Substitutions in a minibinder against a Bacillus MerR family protein

The starting design is a 65-residue minibinder that lays its first strand along a strand of the target and rests its helix against the target's helical surface. The target is a MerR HTH family regulatory protein from an unclassified Bacillus, and the sequence used may be a single domain of it. All structures and binding effects described here come from computed models of the complex, and none is measured.

Target sequence: MNISKKNWKIGELAKQTGLSIRTLHHYDQIGLLSPSMYTESGHRIYNEIDIAKLQQIMSLKQLDFSLEKIKEVIENQDFDPIELDVSLRELAFPF

Starting design: PPKPNEIIRLRLRYELGEDGIHATVRVRAFRANGSVSERVFPGPKKDYPAFMREVKAELEEAAAQ

Structure prediction before any mutation:
Amino acid sequence: MNISKKNWKIGELAKQTGLSIRTLHHYDQIGLLSPSMYTESGHRIYNEIDIAKLQQIMSLKQLDFSLEKIKEVIENQDFDPIELDVSLRELAFPF
Amino acid sequence: PPKPNEIIRLRLRYELGEDGIHATVRVRAFRANGSVSERVFPGPKKDYPAFMREVKAELEEAAAQ
């Protein structure tokens, strides 16, 4: 079955993920997750790559990682939409 | 020193579902004693955070031993 929707506005993404729009704005402001696209009027548009990044962020947040540590984990490796490696001892996480 | 069953590394693999937003997460946990365990969390299509709470609980149980 082919998925026809490839782009999401911030409000729809917030609703579908259970995040607030404020949270998504904050992720953008700190450089953790920025939309790949904007409308001509400047509204944020997220694509499939952005969604894959968000899934990684949300899963680490559910494991009680701080945003600073999440950014560190993601930036310490090349982005891979399918796989994320986390070293709990080498990164000095608070566990 | 880390306990033998303490999780020291995770590898998470993501497979996006048909809605293009929610993913099945395959979590592989590597322990200090060298053992590897794997768990798949095929969460509800619209409630990914609830799905990941099960993963966190398992990690906390392992850390407590």
């Amino acid at each position: 079955m082919n998925i026809s929707k490839k782009n999401w506005k911030i409000g729809e993404l917030a609703k579908q993920t259970g995040l607030s729009i404020r949270t998504l704005h904050h992720y953008d402001q700190i450089g953790l997750l920025s939309p790949s696209m904007y409308t001509e009027s400047g509204h944020r548009i997220y694509n499939e790559i952005d969604i894959a990044k968000l899934q990684q962020i949300m899963s680490l947040k559910q494991l009680d990682f701080s945003l600073e540590k999440i950014k560190e984990v993601i930036e310490n490796q090349d982005f891979d939409p399918i796989e994320l490696d986390v070293s709990l001892r080498e990164l000095a996480f608070p566990f | 020193p880390p306990k033998p069953n303490e999780i020291i590394r995770l590898r998470l693999r993501y497979e996006l579902g048909e809605d293009g937003i929610h993913a099945t997460v395959r979590v592989r946990a590597f322990r200090a004693n060298g053992s590897v365990s794997e768990r798949v969390f095929p969460g509800p299509k619209k409630d990914y955070p609830a799905f990941m709470r099960e993963v966190k609980a398992e990690l906390e149980e392992a850390a407590a031993q």

Binder Ile8, Leu10, Leu12 and Tyr14 form backbone hydrogen bonds with target Leu88, Val86, Leu84 and Ile82, respectively. Binder Arg11 and Arg13 pair with the acidic patch at target Glu83 and Asp85, and binder Glu6 with target Arg89. From the binder's helix, Tyr48, Met52, Val55, Lys56 and Leu59 cover target Met58, Ser59, Gln62, Leu63 and Asp64. Each mutant is made from, and compared with, the best design so far, called the incumbent. Substitutions always refer to the binder.

1. Tyr14Arg is predicted to weaken binding greatly. In the first strand, the tyrosine lies against target Gln55, Gln56 and Ser59 and hydrogen-bonds to Ser59. The mutant cannot be placed reliably, so the arginine's contacts are unknown. The design as it stands may depend on the ring to connect its strand with the target's helix. The starting design remains the incumbent.

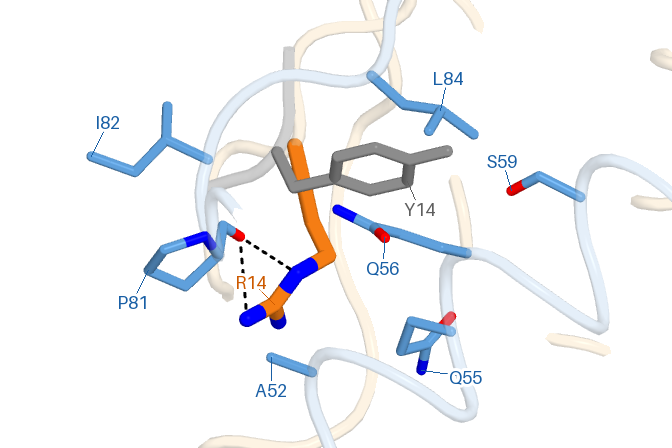
Tyr14Arg near target Gln55, Gln56, Ser59 and Ile82, with the old side chain gray, the new one orange and target residues blue. These views use one predicted model apiece and draw its polar contacts as dashes; the text counts only contacts that most of the models share.

2. With Leu10Lys, Arg13Tyr and Gly17Tyr, the modelled interaction gets much weaker. Leu10 pairs through its backbone with target Val86, Arg13 forms a salt bridge with target Glu83, and Gly17 is in a loop with no lasting contact. No trustworthy arrangement emerges for the mutant. A charge beside the nonpolar Val86 and the loss of a salt bridge are both plausible costs, but they cannot be separated. The set is dropped.

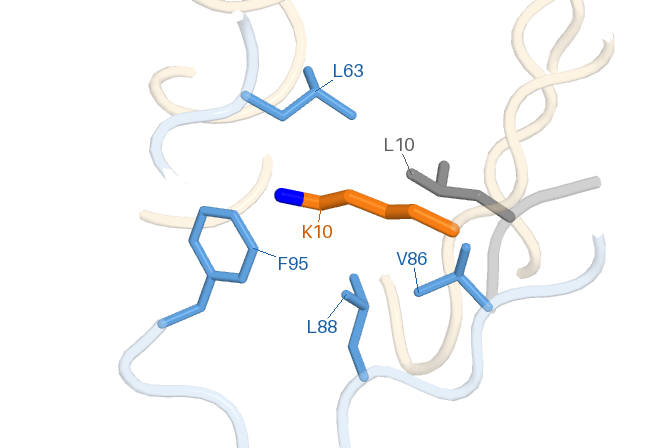
Leu10Lys, laid onto the earlier design's pose, with target Leu63, Val86, Leu88 and Phe95.

3. Arg53Gln leaves predicted binding about the same. The helix arginine only grazes target Gln62, and the glutamine makes no persistent contact, so the charge here seems to matter little. Elsewhere, binder Pro44 and Glu60 reach target Gln55 and Phe95, while binder Lys56 leaves target Leu63. The incumbent stays.

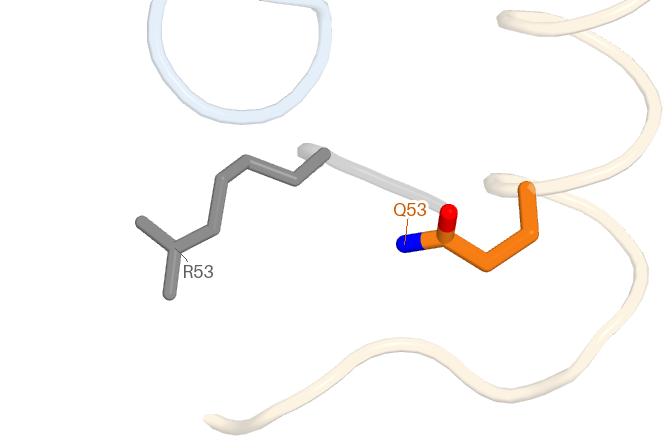
Arg53Gln, with the old binder laid onto the new pose and no target residue close enough to draw.

4. The Leu59Ala mutant is expected to bind about as well as the incumbent. Shortening this helix side chain removes its contact with target Leu63, and the salt bridge from binder Glu6 to target Arg89 also disappears. Neither appears essential, perhaps in part because other helix residues also cover Leu63. Leucine is kept.

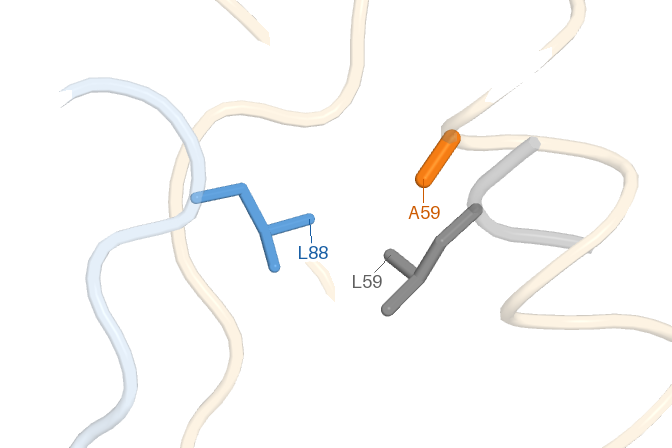
Leu59Ala beside target Leu88, with the old binder laid onto the new pose.

5. Leu12Met makes no real difference to the modelled interaction. Methionine preserves the backbone hydrogen bond to target Leu84 and adds side-chain contact with Leu84 and Leu63. A flexible nonpolar residue seems to fit between these leucines, although the extra contact brings no advantage. The incumbent is unchanged.

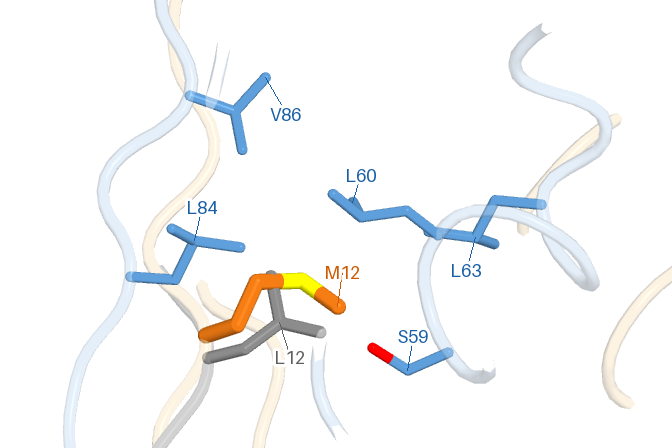
Leu12Met among target Ser59, Leu60, Leu63, Leu84 and Val86.

6. Glu6Leu, Arg13Asp and Tyr14Val together are predicted to weaken binding sharply. The original residues supply salt bridges to target Arg89 and Glu83 and the ring contact with target Gln55, Gln56 and Ser59. The mutant's position on the target is uncertain. Aspartate could repel Glu83, and valine is much shorter than tyrosine, but no single cause is isolated. None is carried forward.

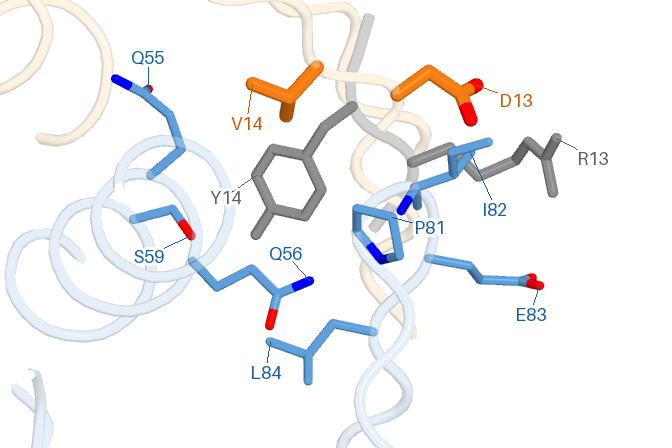
Tyr14Val and Arg13Asp, laid onto the earlier design's pose, with target Gln55, Gln56, Ser59 and Glu83.

7. Combining Leu10Gln, Leu12Ile and Ala23Ser gives what is expected to be a far weaker binder. The leucines pair with target Val86 and Leu84, while Ala23, in the second strand, touches target Gln55. The mutant has no dependable placement. As in mutant 2, position 10 turns polar beside a nonpolar surface, which is suggestive, though the other substitutions may be responsible. The incumbent stands.

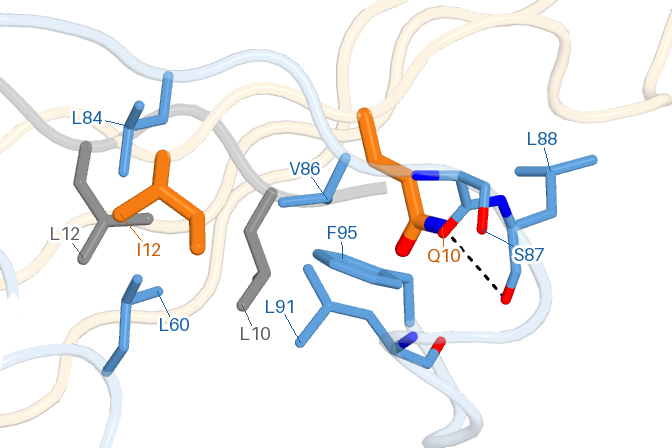
Leu10Gln and Leu12Ile near target Leu60, Leu84, Val86, Leu88 and Phe95.

8. After Gly20Tyr, predicted binding is essentially unchanged. The loop glycine only brushes target Trp8 and Ile51, whereas the tyrosine rests against target Lys6 and Trp8. Meanwhile, binder Arg13 trades close contact with target Glu83 for Ile82, and binder Glu6 loses its salt bridge to target Arg89. These changes may offset one another. Glycine stays.

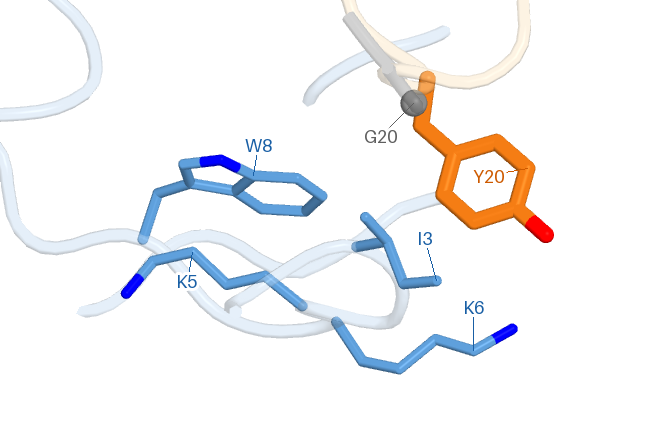
Gly20Tyr with target Ile3, Lys5, Lys6 and Trp8.

9. With Ile7Tyr, Ile8Leu and Glu18Lys, the modelled interaction gets weaker. Ile7 touches target Leu88, Ile8 pairs with the Leu88 backbone and touches target Arg89, and the loop residue Glu18 has no regular partner. The mutant's binding mode is unresolved. Branched isoleucines favor an extended backbone, so replacing them may unsettle this end of the strand, but the individual effects are unknown. All are discarded.

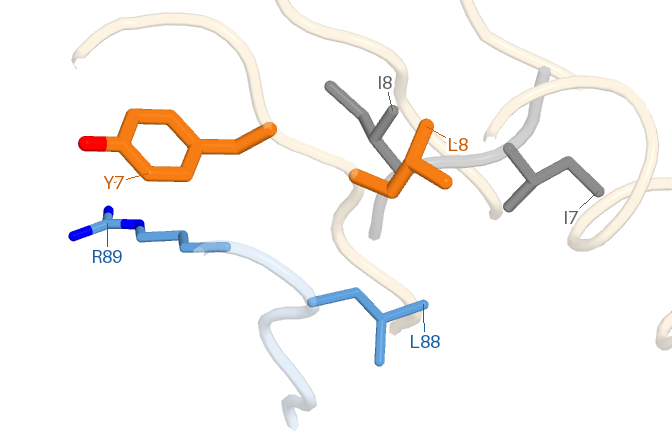
Ile8Leu and Ile7Tyr beside target Leu88 and Arg89.

10. Glu18Arg has no appreciable effect on predicted binding. Neither side chain holds a contact with the target. Tolerance of this charge reversal suggests that the isoleucine substitutions mattered more in mutant 9, although lysine was not tested alone. The incumbent keeps Glu18.

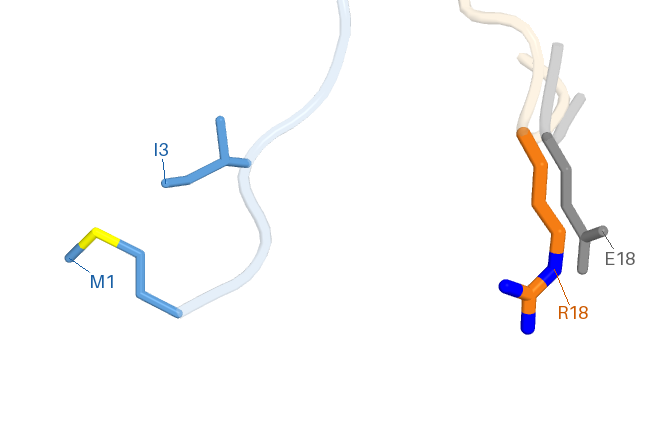
Glu18Arg with target Met1 and Ile3.

11. For Pro49Ala, the modelled interaction holds level. This helix proline skims target Thr17 and Gln62, alanine skims only Gln62, and binder Lys56 loses touch with target Leu63. Such light contact probably leaves little to lose. The substitution is not adopted.

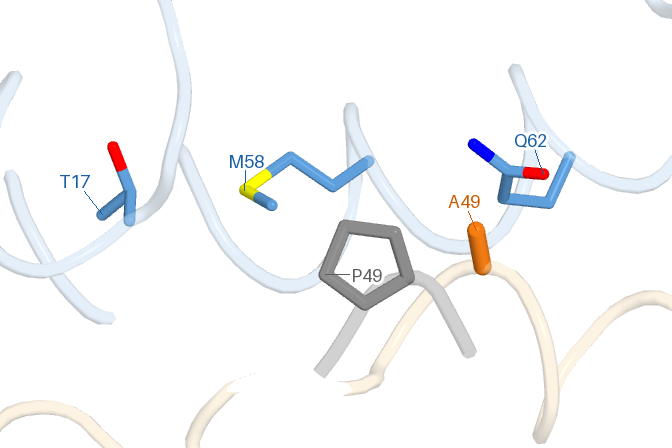
Pro49Ala near target Thr17, Met58 and Gln62.

12. The mutant with Ala23His, Tyr48Ser and Arg53Tyr is expected to be neither a stronger nor a weaker binder. Histidine keeps the contact with target Gln55, and Tyr53 makes no sustained contact. Ser48 gives up the tyrosine's hold on target Met58 and Ser59 and only grazes Gln62. Binder Pro44 now meets Met58 and Ser59, possibly compensating. Binder Leu10 also gains target Leu88, while the binder's helix loses some contact with Ser59 and Asp64. The starting design is still the incumbent.

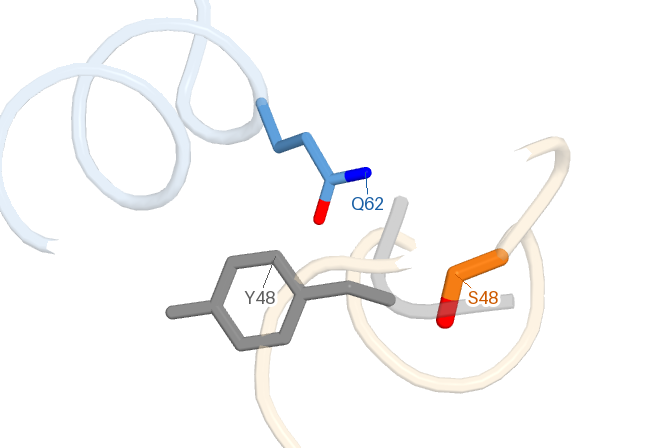
Tyr48Ser beside target Gln62, with the old binder laid onto the new pose.

13. Lys45Met is predicted to strengthen binding. The helix lysine has no stable contact, but methionine settles against target Thr17, Gln55 and Met58. An uncharged chain of similar length is probably easier to bury on this partly nonpolar surface. Binder Arg9 also gains a salt bridge to target Asp85, and binder Leu10 and Leu12 meet target Leu63 and Leu84. Some contacts with target Gln55, Ser59 and Glu83 are lost. This mutant becomes the incumbent.

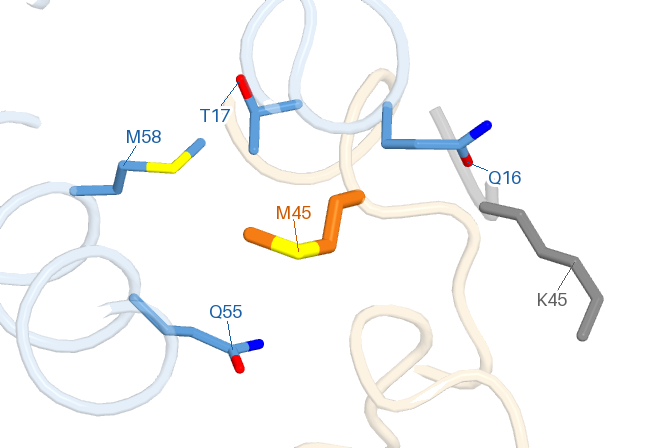
Lys45Met with target Gln16, Thr17, Gln55 and Met58, the old binder laid onto the new pose.

14. Asp19Gln is expected to make a weaker binder. The loop aspartate just reaches target Trp8, and glutamine has no consistent contact, which is too small a change to explain the result. The effect may be indirect, since binder Leu10 and Leu12 lose their new contacts with target Leu63 and Leu84, although binder Arg13 gains target Ile82. Aspartate is retained.

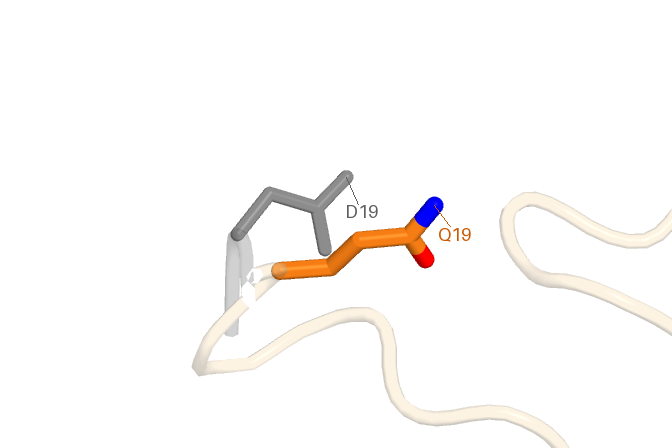
Asp19Gln, with the old binder laid onto the new pose and no target residue within drawing range.

15. With Tyr14Arg, Ala23Leu and Ala29Met, the modelled interaction gets stronger. Arg14 gives up the tyrosine's hydrogen bond to target Ser59, instead lying against target Ala52 and hydrogen-bonding to target Gln55 and the backbone of Pro81. Leu23 makes fuller contact with Gln55 than alanine does, while position 29, also in the second strand, stays out of contact. Binder Leu10 and Tyr48 lose target Leu63 and Met58. Tyr14Arg is also the substitution in mutant 1, so its effect apparently depends on its company, perhaps Met45 or the new second-strand residues. The whole set passes into the new incumbent.

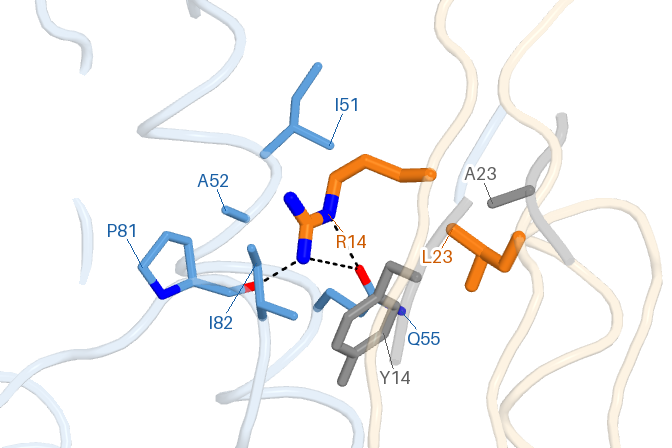
Tyr14Arg and Ala23Leu with target Ile51, Ala52, Gln55, Pro81 and Ile82, the old binder laid onto the new pose.

16. Ile7Val is predicted to weaken binding severely. In the loop before the first strand, isoleucine lightly touches target Val86, Ser87 and Leu88, whereas valine lies against target Arg89. The whole binder shifts: its Ala63 reaches target Phe93, and its Met45 loses target Thr17, Ile51 and Leu54. Ile7 may therefore help position the binder, which would also fit mutant 9. The incumbent keeps isoleucine.

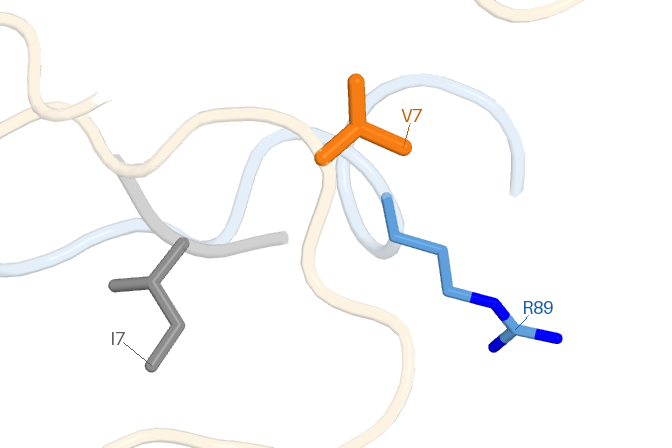
Ile7Val beside target Arg89, with the old binder laid onto the new pose.

17. The Arg13Ile mutant is expected to be a much weaker binder. In the incumbent, this strand arginine only skirts target Gln55 and Ile82, and isoleucine is similarly marginal against Ile82 and Glu83. Binder Arg11 gains a salt bridge to Glu83, and binder Leu23 leaves Gln55. These contacts do not account for so large a change. Losing positive charge near the acidic patch is one possibility, consistent with mutants 2 and 6. Arg13 stays.

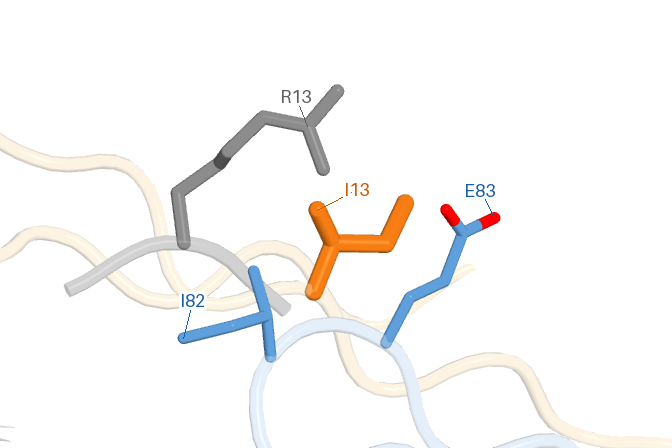
Arg13Ile near target Ile82 and Glu83, with the old binder laid onto the new pose.

18. Leu23Ala is predicted to strengthen binding. Restoring alanine removes this position's contact with target Gln55. Binder Tyr48 regains target Met58 and binder Arg11 closes on target Asp85, while binder Arg9 and Met45 lose close contact with Asp85 and Leu54. The smaller residue may let its neighbors seat better in this background, though histidine was tolerated in mutant 12. The gain in mutant 15 thus appears to come from Arg14, Met29 or both. This mutant becomes the incumbent.

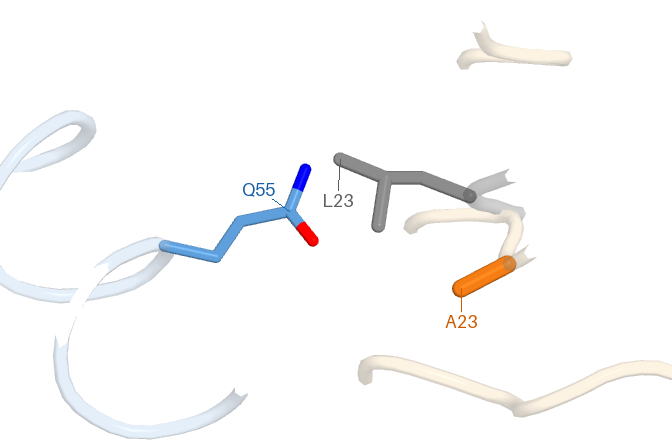
Leu23Ala beside target Gln55.

Mutant 18 is the best design overall, differing from the start by Tyr14Arg, Ala29Met and Lys45Met. It is expected to be a far stronger binder than the starting design, and its interface is modelled with confidence.

Final design: PPKPNEIIRLRLRRELGEDGIHATVRVRMFRANGSVSERVFPGPMKDYPAFMREVKAELEEAAAQ

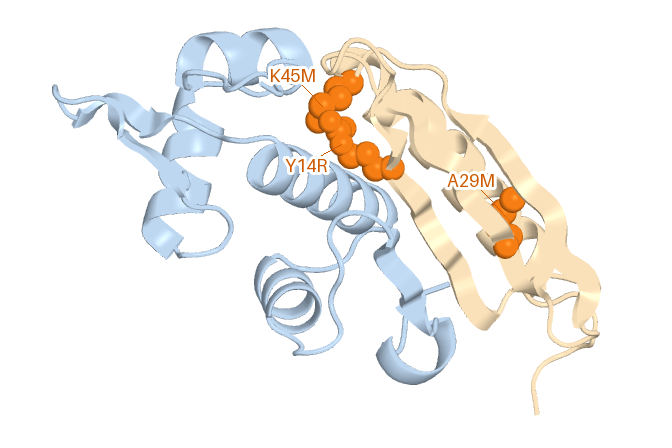
The final complex, with the target pale blue, the binder pale orange and side chains that differ from the start shown as orange spheres.

Against this target, the predictions favor a strand whose backbone at binder positions 8, 10, 12 and 14 pairs with target Leu88, Val86, Leu84 and Ile82. Nonpolar side chains suit positions 10 and 12, with leucine or methionine acceptable at 12, and isoleucine is preferred at 7. The target's acidic patch is met by arginines: in the final model, binder Arg9 and Arg11 pair with Asp85, and Arg13 and Arg28 with Glu83.

On the target's helices, the predictions favor methionine at binder position 45, against Thr17, Ile51 and Gln55. Binder Tyr48, Pro49, Met52 and Lys56 cover the surface from target Gln55 to Asp64, though 48 and 49 tolerate smaller residues in the starting background. Binder Arg14 forms a salt bridge with target Glu48 and a hydrogen bond with Gln55, but is favored only in designs that also carry Met45 and Met29. In that setting, alanine is preferred to leucine at 23.

The models argue against shortening Ile7, removing the charge of Arg13, exchanging Asp19 for glutamine and, less certainly, making position 10 polar. The substitutions tried alone at 18, 20, 53 and 59 offer no predicted gain, and added contact does not by itself mean stronger modelled binding.